The target was a histidine kinase from Actinomycetes.

Target sequence: MLTDRGLDAALSALSARCTVPVDVEVDLPARPAAAIEGIAYFTVSELLQNISKHSGARRASVDVWKVEGRLMLQVFDDGRGGADASAGSGLAGLGERLDAVDGILVVESPVGGPTVVTAELPWRG

Starting minibinder: NDDDDDDEEVRRRMRRRRRRRYLERMISTLRRRIEEARRRGDHEEAPKSARKLAKYLRMLRELSQ

In silico complex, binder last:
Amino acid sequence: MLTDRGLDAALSALSARCTVPVDVEVDLPARPAAAIEGIAYFTVSELLQNISKHSGARRASVDVWKVEGRLMLQVFDDGRGGADASAGSGLAGLGERLDAVDGILVVESPVGGPTVVTAELPWRG
Amino acid sequence: NDDDDDDEEVRRRMRRRRRRRYLERMISTLRRRIEEARRRGDHEEAPKSARKLAKYLRMLRELSQ
């Protein structure tokens, strides 16, 4: 459960269930607001599902850090690329959810890969 | 043991590269947005984008430390 162990433990548990090896690095000075923590957890969960279902990746990584009052999160995979936030799918919906809390989702996924998805979230709820 | 340390160093270096690439992309996008807003006389968008640009420049500076 996210609430009693923080993002590092929660994301590591999510990553252990992923069909490809996932390297997790969480480098935060404290815990962000609980609502923001929940959104970050949900975001990684959705992105790892996409990697499992669609990417053909052999490995992935999750990177979480804080800078300039923002919670930053990046998910990388070495799969086939071609993911698109405008394709009317999970990525578009995820982008809308982040926008609702003054967050941003940016997808870089050229055909042939790799895919890097970055989310910026406010630190406070 | 040495192999594990090398792998971790490579992963750390790649994470830093991806962080930097993201910031550079955002900076480039905002510079272009500011120029376009100024050309069309959008006096609300240009300073708004400039404030965002300043934030990303600070993020990039912090990453270099």
């Amino acid at each position: 459960m996210l609430t009693d162990r923080g993002l590092d433990a929660a994301l590591s548990a999510l990553s252990a269930r992923c069909t490809v090896p996932v390297d997790v690095e969480v480098d935060l000075p404290a815990r962000p607001a609980a609502a923001i923590e929940g959104i970050a957890y949900f975001t990684v969960s959705e992105l790892l599902q996409n990697i499992s279902k669609h990417s053909g990746a052999r490995r992935a990584s999750v990177d979480v850090w804080k800078v300039e009052g923002r919670l930053m999160l990046q998910v990388f995979d070495d799969g086939r690329g071609g993911a698109d936030a405008s394709a009317g799918s999970g990525l578009a919906g995820l982008g809308e959810r982040l926008d609702a809390v003054d967050g941003i989702l940016v997808v870089e996924s050229p055909v042939g890969g790799p895919t890097v998805v970055t989310a910026e979230l406010p630190w406070r709820g | 043991n040495d192999d594990d340390d090398d792998d971790e160093e490579v992963r750390r270096r790649m994470r830093r590269r991806r962080r930097r690439r993201y910031l550079e992309r955002m900076i480039s996008t905002l510079r272009r947005r500011i120029e376009e807003a100024r050309r069309r006389g959008d006096h609300e968008e240009a300073p708004k984008s400039a404030r965002k640009l300043a934030k990303y420049l600070r993020m990039l500076r912090e990453l270099s430390q």

Every structure and outcome you'll see came from computational prediction, and none was measured at the bench.

## Round 1: Arg39→Ala

We begin with Arg39→Ala, on the binder's first helix, where the arginine had no lasting contact with the target. Following this mutation, the complex showed improved predicted binding. The alanine made no stable contact either, so the interface didn't explain the gain. This variant became the parent sequence, the one on which further mutations were made.

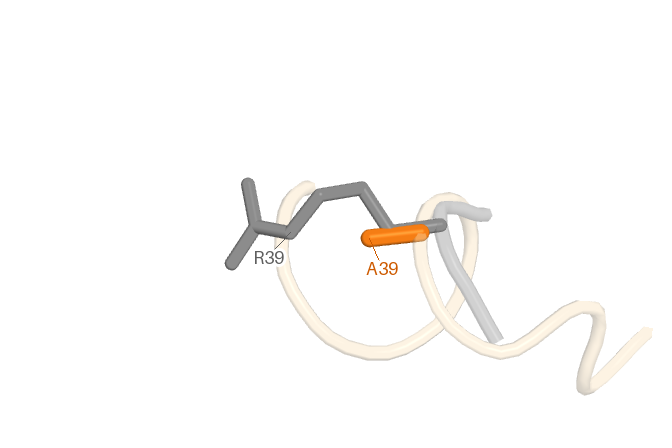
Arg39→Ala, with the old side chain gray and the new one orange; target residues, blue in close-ups, are too distant to appear here. In every panel, a dashed line is a polar contact in that particular model; the text goes by what most predictions agree on, which may be fewer bonds.

## Round 2: Glu62→Arg

On the second helix, Glu62→Arg reversed a negative charge that sat near another, the target's Glu68. With this change, the binder was predicted to hold the target far more loosely, and the parent sequence stayed. Arg62 formed a salt bridge with target Glu120 and touched Val67 and Arg70, but in a different binding pose. Beside Arg70, it may have traded one repulsion for another.

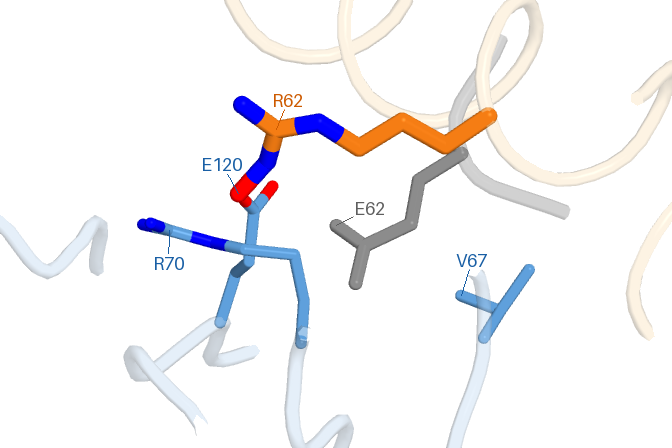
Glu62→Arg near target Val67, Arg70 and Glu120, with the old binder laid onto the new pose.

## Round 3: Tyr22→Glu

Tyr22→Glu replaced a first-helix ring that lay against target Val106, Thr118 and Glu120 and hydrogen-bonded to that glutamate. Under this mutation, computed affinity fell steeply, and the variant was dropped. The binder could no longer be placed reliably. Glutamate probably covered these strands poorly while bringing a negative charge toward Glu120.

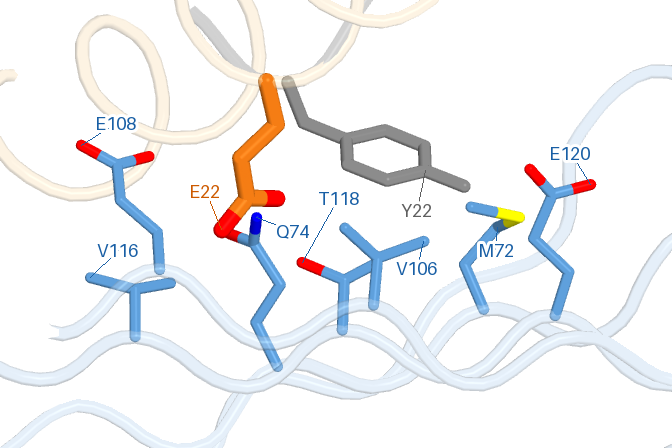
Tyr22→Glu overlaid on the earlier pose, with target residues including Val106, Thr118 and Glu120.

## Round 4: Arg25→Leu

One turn along, Arg25→Leu changed an arginine that leaned on target Glu108 in a salt bridge. The variant's predicted binding fell far short of the parent sequence's, so it was set aside. No dependable pose emerged. The likely reason was that hydrophobic leucine had no way to pair with the carboxylate.

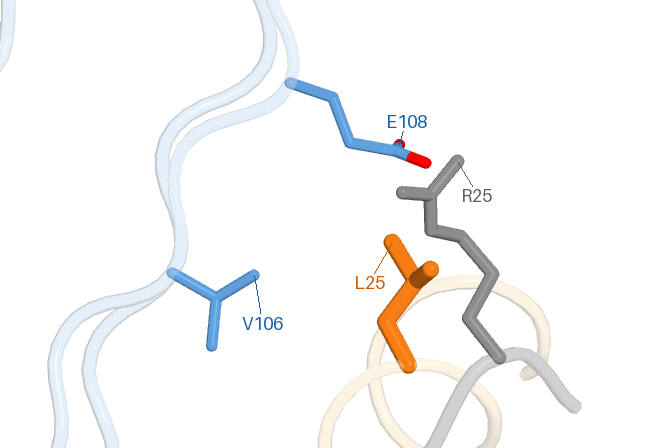
Arg25→Leu beside target Val106 and Glu108.

## Round 5: Arg11→Ala

Early in the first helix, Arg11→Ala shortened a side chain that touched target Asp23 and paired with its charge. The mutation made modelled binding much weaker and wasn't kept. Alanine had no lasting contact there. Losing a polar partner for Asp23 may have mattered, though one substitution couldn't show that the charge itself was needed.

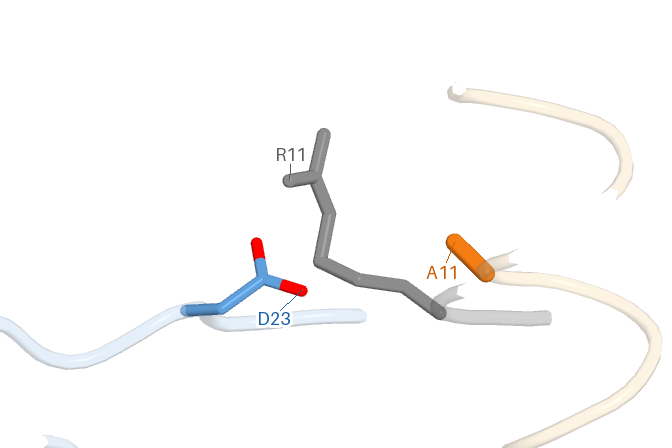
Arg11→Ala beside target Asp23.

## Round 6: Lys52→Arg

Lys52→Arg exchanged one positive residue for another at a second-helix position with no stable target contact. In the prediction, the variant looked like a better binder, and it became the parent sequence, with Ala39 retained.

Arg52 just grazed target Ile104. Elsewhere, binder Lys55 was no longer close to target Arg70, while binder Glu8 came near target Asp23, so one like-charge pairing went and another appeared. Arginine's longer reach may have helped, but these small changes didn't settle the cause.

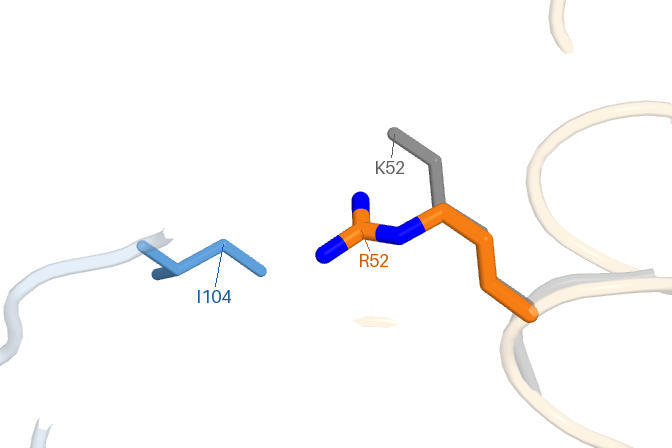
Lys52→Arg beside target Ile104.

## Round 7: Tyr22→Glu

Tyr22→Glu came up again in the new parent sequence, where the ring touched target Met72, Val106, Thr118 and Glu120 and kept its hydrogen bond. Following the mutation, the complex showed badly impaired predicted binding, and the change was discarded. The pose was again uncertain, suggesting that Arg52 couldn't make up for the missing tyrosine.

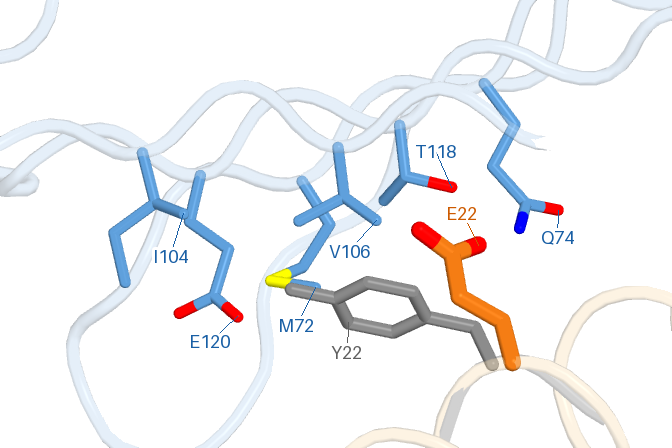
Tyr22→Glu overlaid on the earlier pose, with target residues including Met72, Val106, Thr118 and Glu120.

## Round 8: Met14→Glu

Met14→Glu put an acid on the first helix, where methionine had made no consistent target contact. With it in place, the binder was predicted to bind about as before, and the parent sequence stayed. Glu14 gained a salt bridge to target Arg59, and binder Glu8 no longer sat near target Asp23. Perhaps the new ion pair only repaid the cost of drawing its charges away from water.

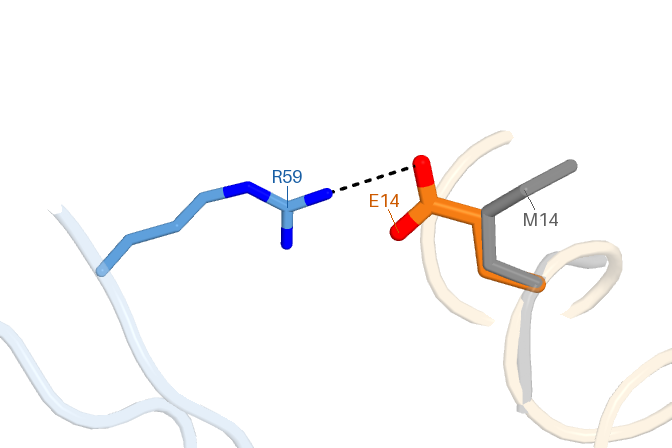
Met14→Glu beside target Arg59.

## Round 9: Arg19→Asp

Arg19→Asp reversed the charge of a first-helix residue that paired with target Asp63 and rested against Trp65. Modelled affinity moved sharply downward, and the variant was rejected. The pose shifted: Asp19 hydrogen-bonded to target Trp65 and touched Val67, while binder Arg18 reached target Asp27 and Trp65. Those new contacts apparently couldn't replace the pairing with Asp63, which an aspartate would tend to repel.

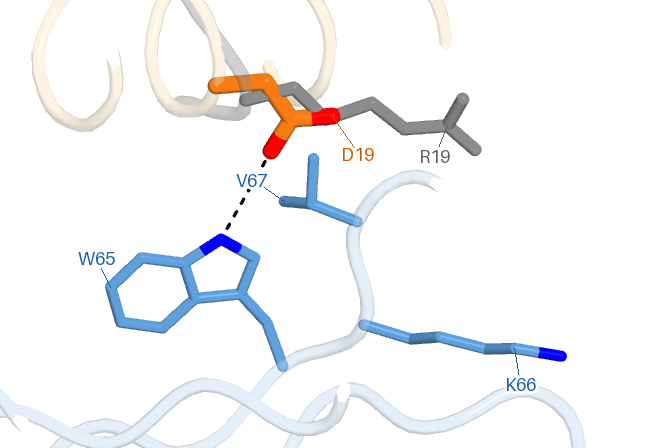
Arg19→Asp near target Trp65, Lys66 and Val67, with the old binder laid onto the new pose.

## Round 10: Tyr56→Phe

Now consider Tyr56→Phe, which removed the hydroxyl from a second-helix tyrosine that touched target Glu120 and hydrogen-bonded to it. In computed binding, the variant greatly underperformed the parent sequence and wasn't carried forward. The ring still met Glu120, but the hydrogen bond was gone, which pointed to that bond as the valuable part.

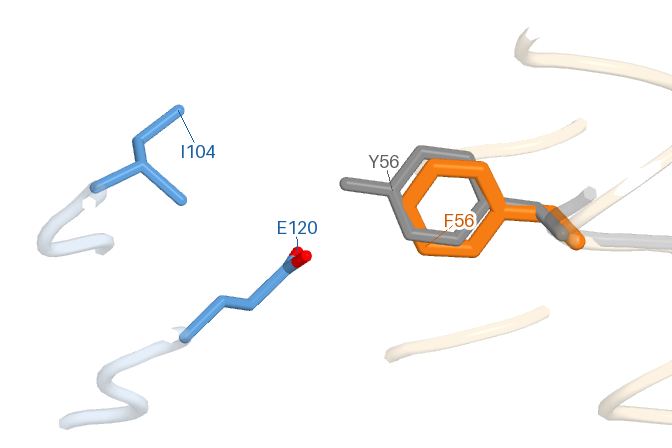
Tyr56→Phe beside target Ile104 and Glu120.

## Round 11: Arg15→Glu

Arg15→Glu changed a first-helix arginine that formed salt bridges with target Asp23 and Glu25 and also lay against Asp63. This made predicted binding far weaker, and the parent sequence stood. There was no trustworthy pose to inspect, but an acid facing that acidic cluster was presumably repelled.

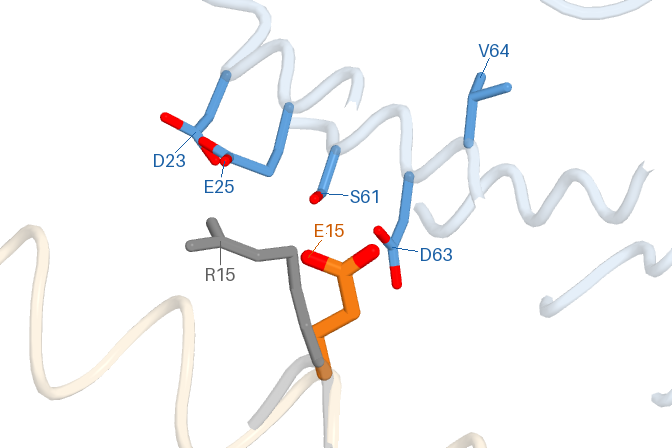
Arg15→Glu overlaid on the earlier pose, with target residues including Asp23, Glu25 and Asp63.

## Round 12: Arg11→Ser

Arg11→Ser brought us back to the arginine paired with target Asp23. As modelled, this variant looked neither better nor worse than the parent sequence, which was retained. Serine only brushed Asp23, and binder Glu8 lost its closeness to that same acid.

So the salt bridge appeared dispensable here. Polar serine may have suited the site better than alanine did, but the two were tried in different parent sequences, and the contacts didn't fully explain the gap.

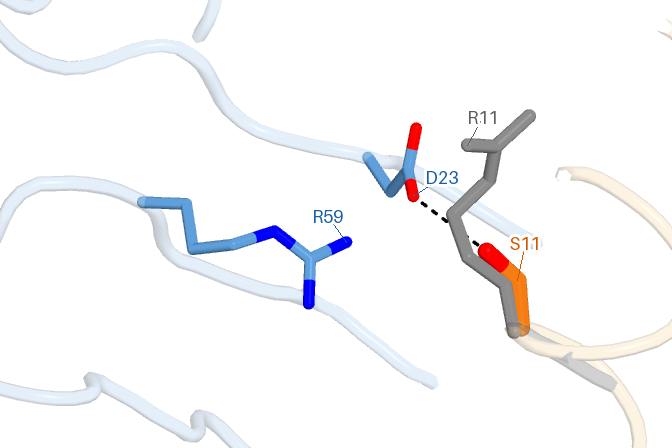
Arg11→Ser beside target Asp23 and Arg59.

## Round 13: Arg15→Gln

Arg15→Gln put a neutral, polar side chain where arginine had met target Asp23, Glu25 and Asp63. Following this mutation, predicted binding was severely impaired, and the variant was dropped. The binder's placement became uncertain. Since glutamine added no negative charge, losing the arginine seemed sufficient to do the damage.

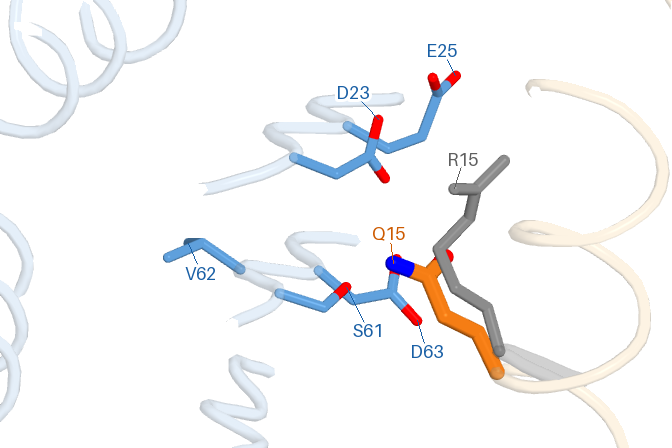
Arg15→Gln overlaid on the earlier pose, with target residues including Asp23, Glu25 and Asp63.

## Round 14: Arg58→His

On the second helix, Arg58→His replaced the salt-bridge partner of Glu68, in a target loop. With histidine there, the binder was expected to bind much more loosely, so arginine stayed. His58 still touched Glu68 and hydrogen-bonded to it, but binder Lys55 lost contact with that residue. A shorter, mostly neutral side chain was probably a poor substitute for the ion pair.

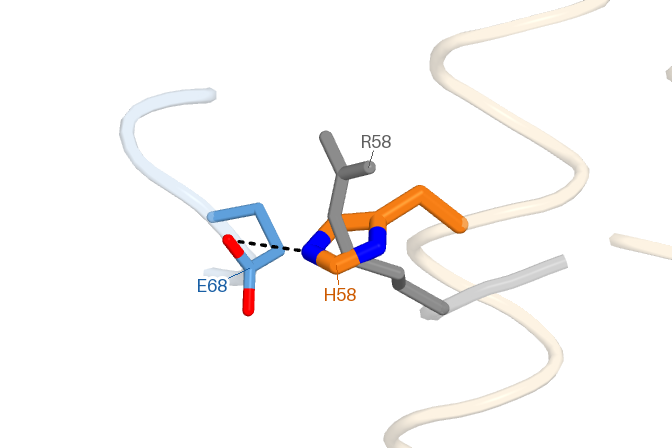
Arg58→His beside target Glu68.

## Round 15: Tyr22→Lys

Tyr22→Lys put a positive charge in place of the ring that met target Met72, Val106, Thr118 and Glu120. Under this change, computed affinity dropped a long way, and the mutation was discarded. No reliable arrangement was found. With both charges faring badly, this site seemed to depend on tyrosine's broad ring, its hydroxyl, or both.

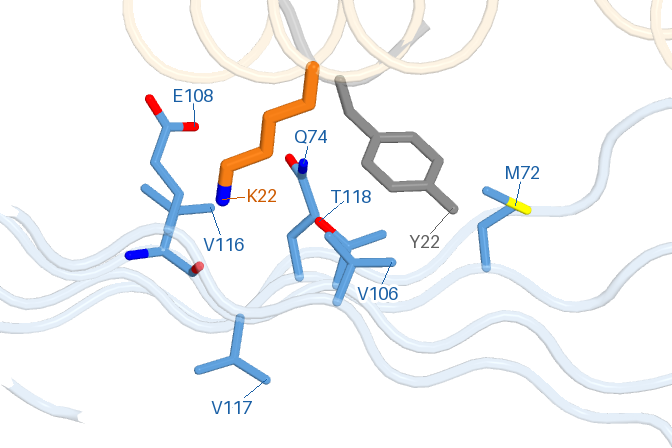
Tyr22→Lys overlaid on the earlier pose, with target residues including Met72, Val106 and Thr118.

## Round 16: Arg19→Trp

Arg19→Trp placed a large aromatic where arginine had engaged target Asp63 and Trp65. The variant's predicted binding trailed far behind the parent sequence's, and it wasn't kept. Its pose was unresolved. Bulk may have contributed, but tryptophan, like aspartate before it, couldn't form the salt bridge to Asp63.

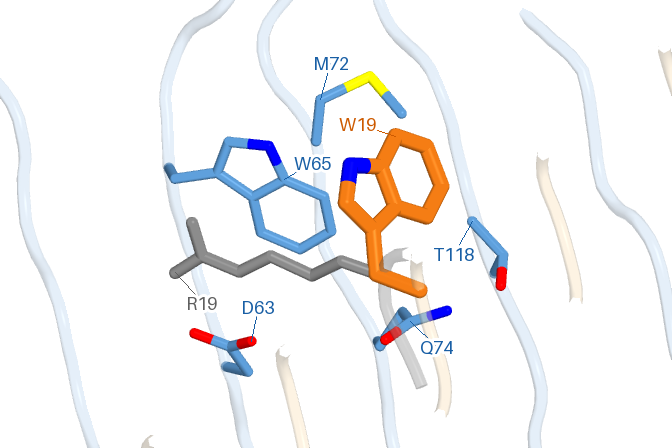
Arg19→Trp overlaid on the earlier pose, with target residues including Asp63, Trp65 and Met72.

## Round 17: Glu24→Arg

Glu24→Arg reversed a first-helix charge that had no persistent contact with the target. It made modelled binding much weaker, and the parent sequence remained. Arg24 found no stable target partner either. Elsewhere, binder Arg15 lost its salt bridge to target Asp23, although binder Glu8 also left the nearby acids. The effect may have been indirect, and the contacts gave no clear mechanism.

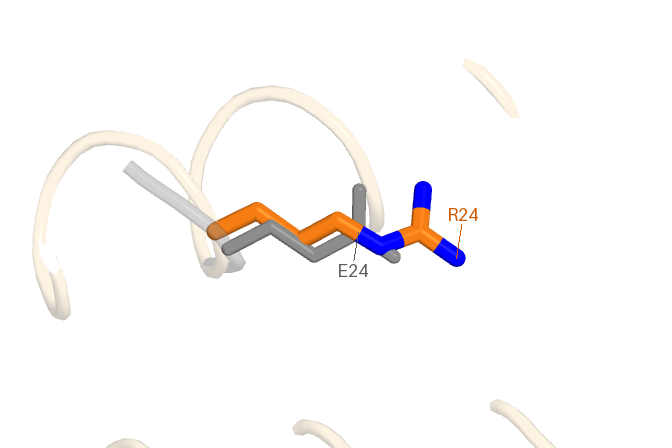
Glu24→Arg, with no target residue near enough to draw.

## Round 18: Met59→Phe

Met59→Phe changed a second-helix methionine that nestled against target Val67 and Glu68. In the prediction, this looked like a far worse binder than the parent sequence, and it was set aside. Phenylalanine kept those neighbors and added target Arg70 and Met72. However, binder Lys55 came close to the like-charged Arg70 again, and binder Arg11 no longer rested on target Asp23. The rigid ring may have gained local contact at the expense of the wider fit.

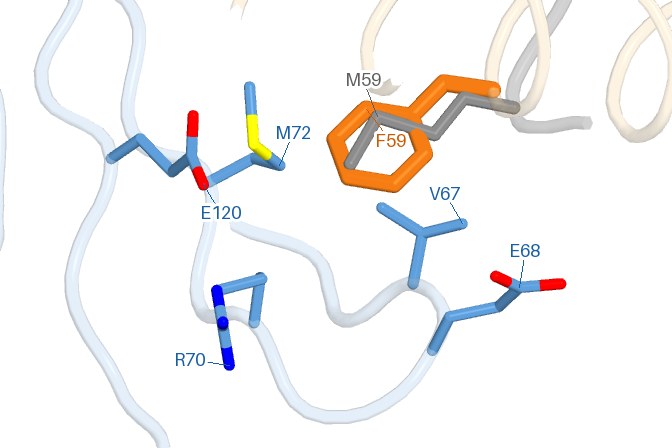
Met59→Phe among target Val67, Glu68, Arg70, Met72 and Glu120.

## What the predictions favored

The best design carried Arg39→Ala and Lys52→Arg, and it was predicted to bind far better than the starting minibinder, with a confidently modelled interface.

Final sequence: NDDDDDDEEVRRRMRRRRRRRYLERMISTLRRRIEEARARGDHEEAPKSARRLAKYLRMLRELSQ

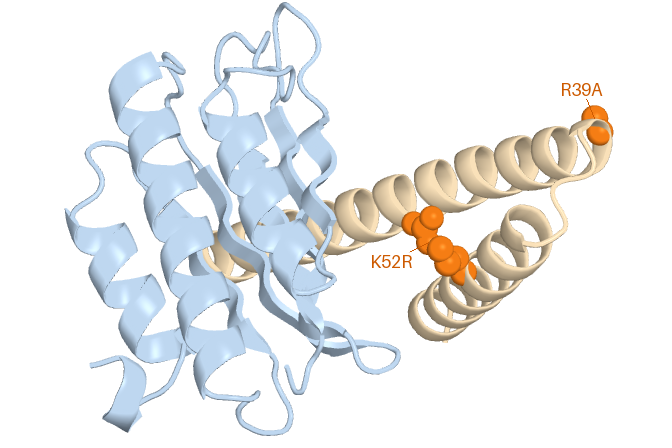
The whole final complex, with the target pale blue, the binder pale orange, and the Ala39 and Arg52 side chains as orange spheres.

So what did this target want? The predictions favored positive side chains facing its acids: binder Arg15 at target Asp23 and Glu25, Arg19 at Asp63, Arg25 at Glu108, and Arg58 at the loop residue Glu68. Binder position 11 was less strict, tolerating serine, though alanine fared badly in an earlier parent sequence. Binder Arg18 lay across target Phe76 and Val116, and binder Arg21 paired with target Glu108, but neither was mutated, so their importance went untested.

They also favored tyrosine at binder positions 22 and 56, both hydrogen-bonded to target Glu120, with Tyr22 covering the target's Met72, Val106 and Thr118. At binder position 59, flexible methionine was preferred to phenylalanine. The gains came from outside this core, with alanine at 39 and arginine at 52.

The changes to avoid, by these predictions, were neutralizing or reversing the key arginines, putting a charge at position 22, removing the Tyr56 hydroxyl, and turning binder Glu24 or Glu62 into arginine. Extra positive charge or extra contacts alone didn't ensure better predicted binding; what the predictions favored was keeping those arginines and tyrosines with their partners on the target.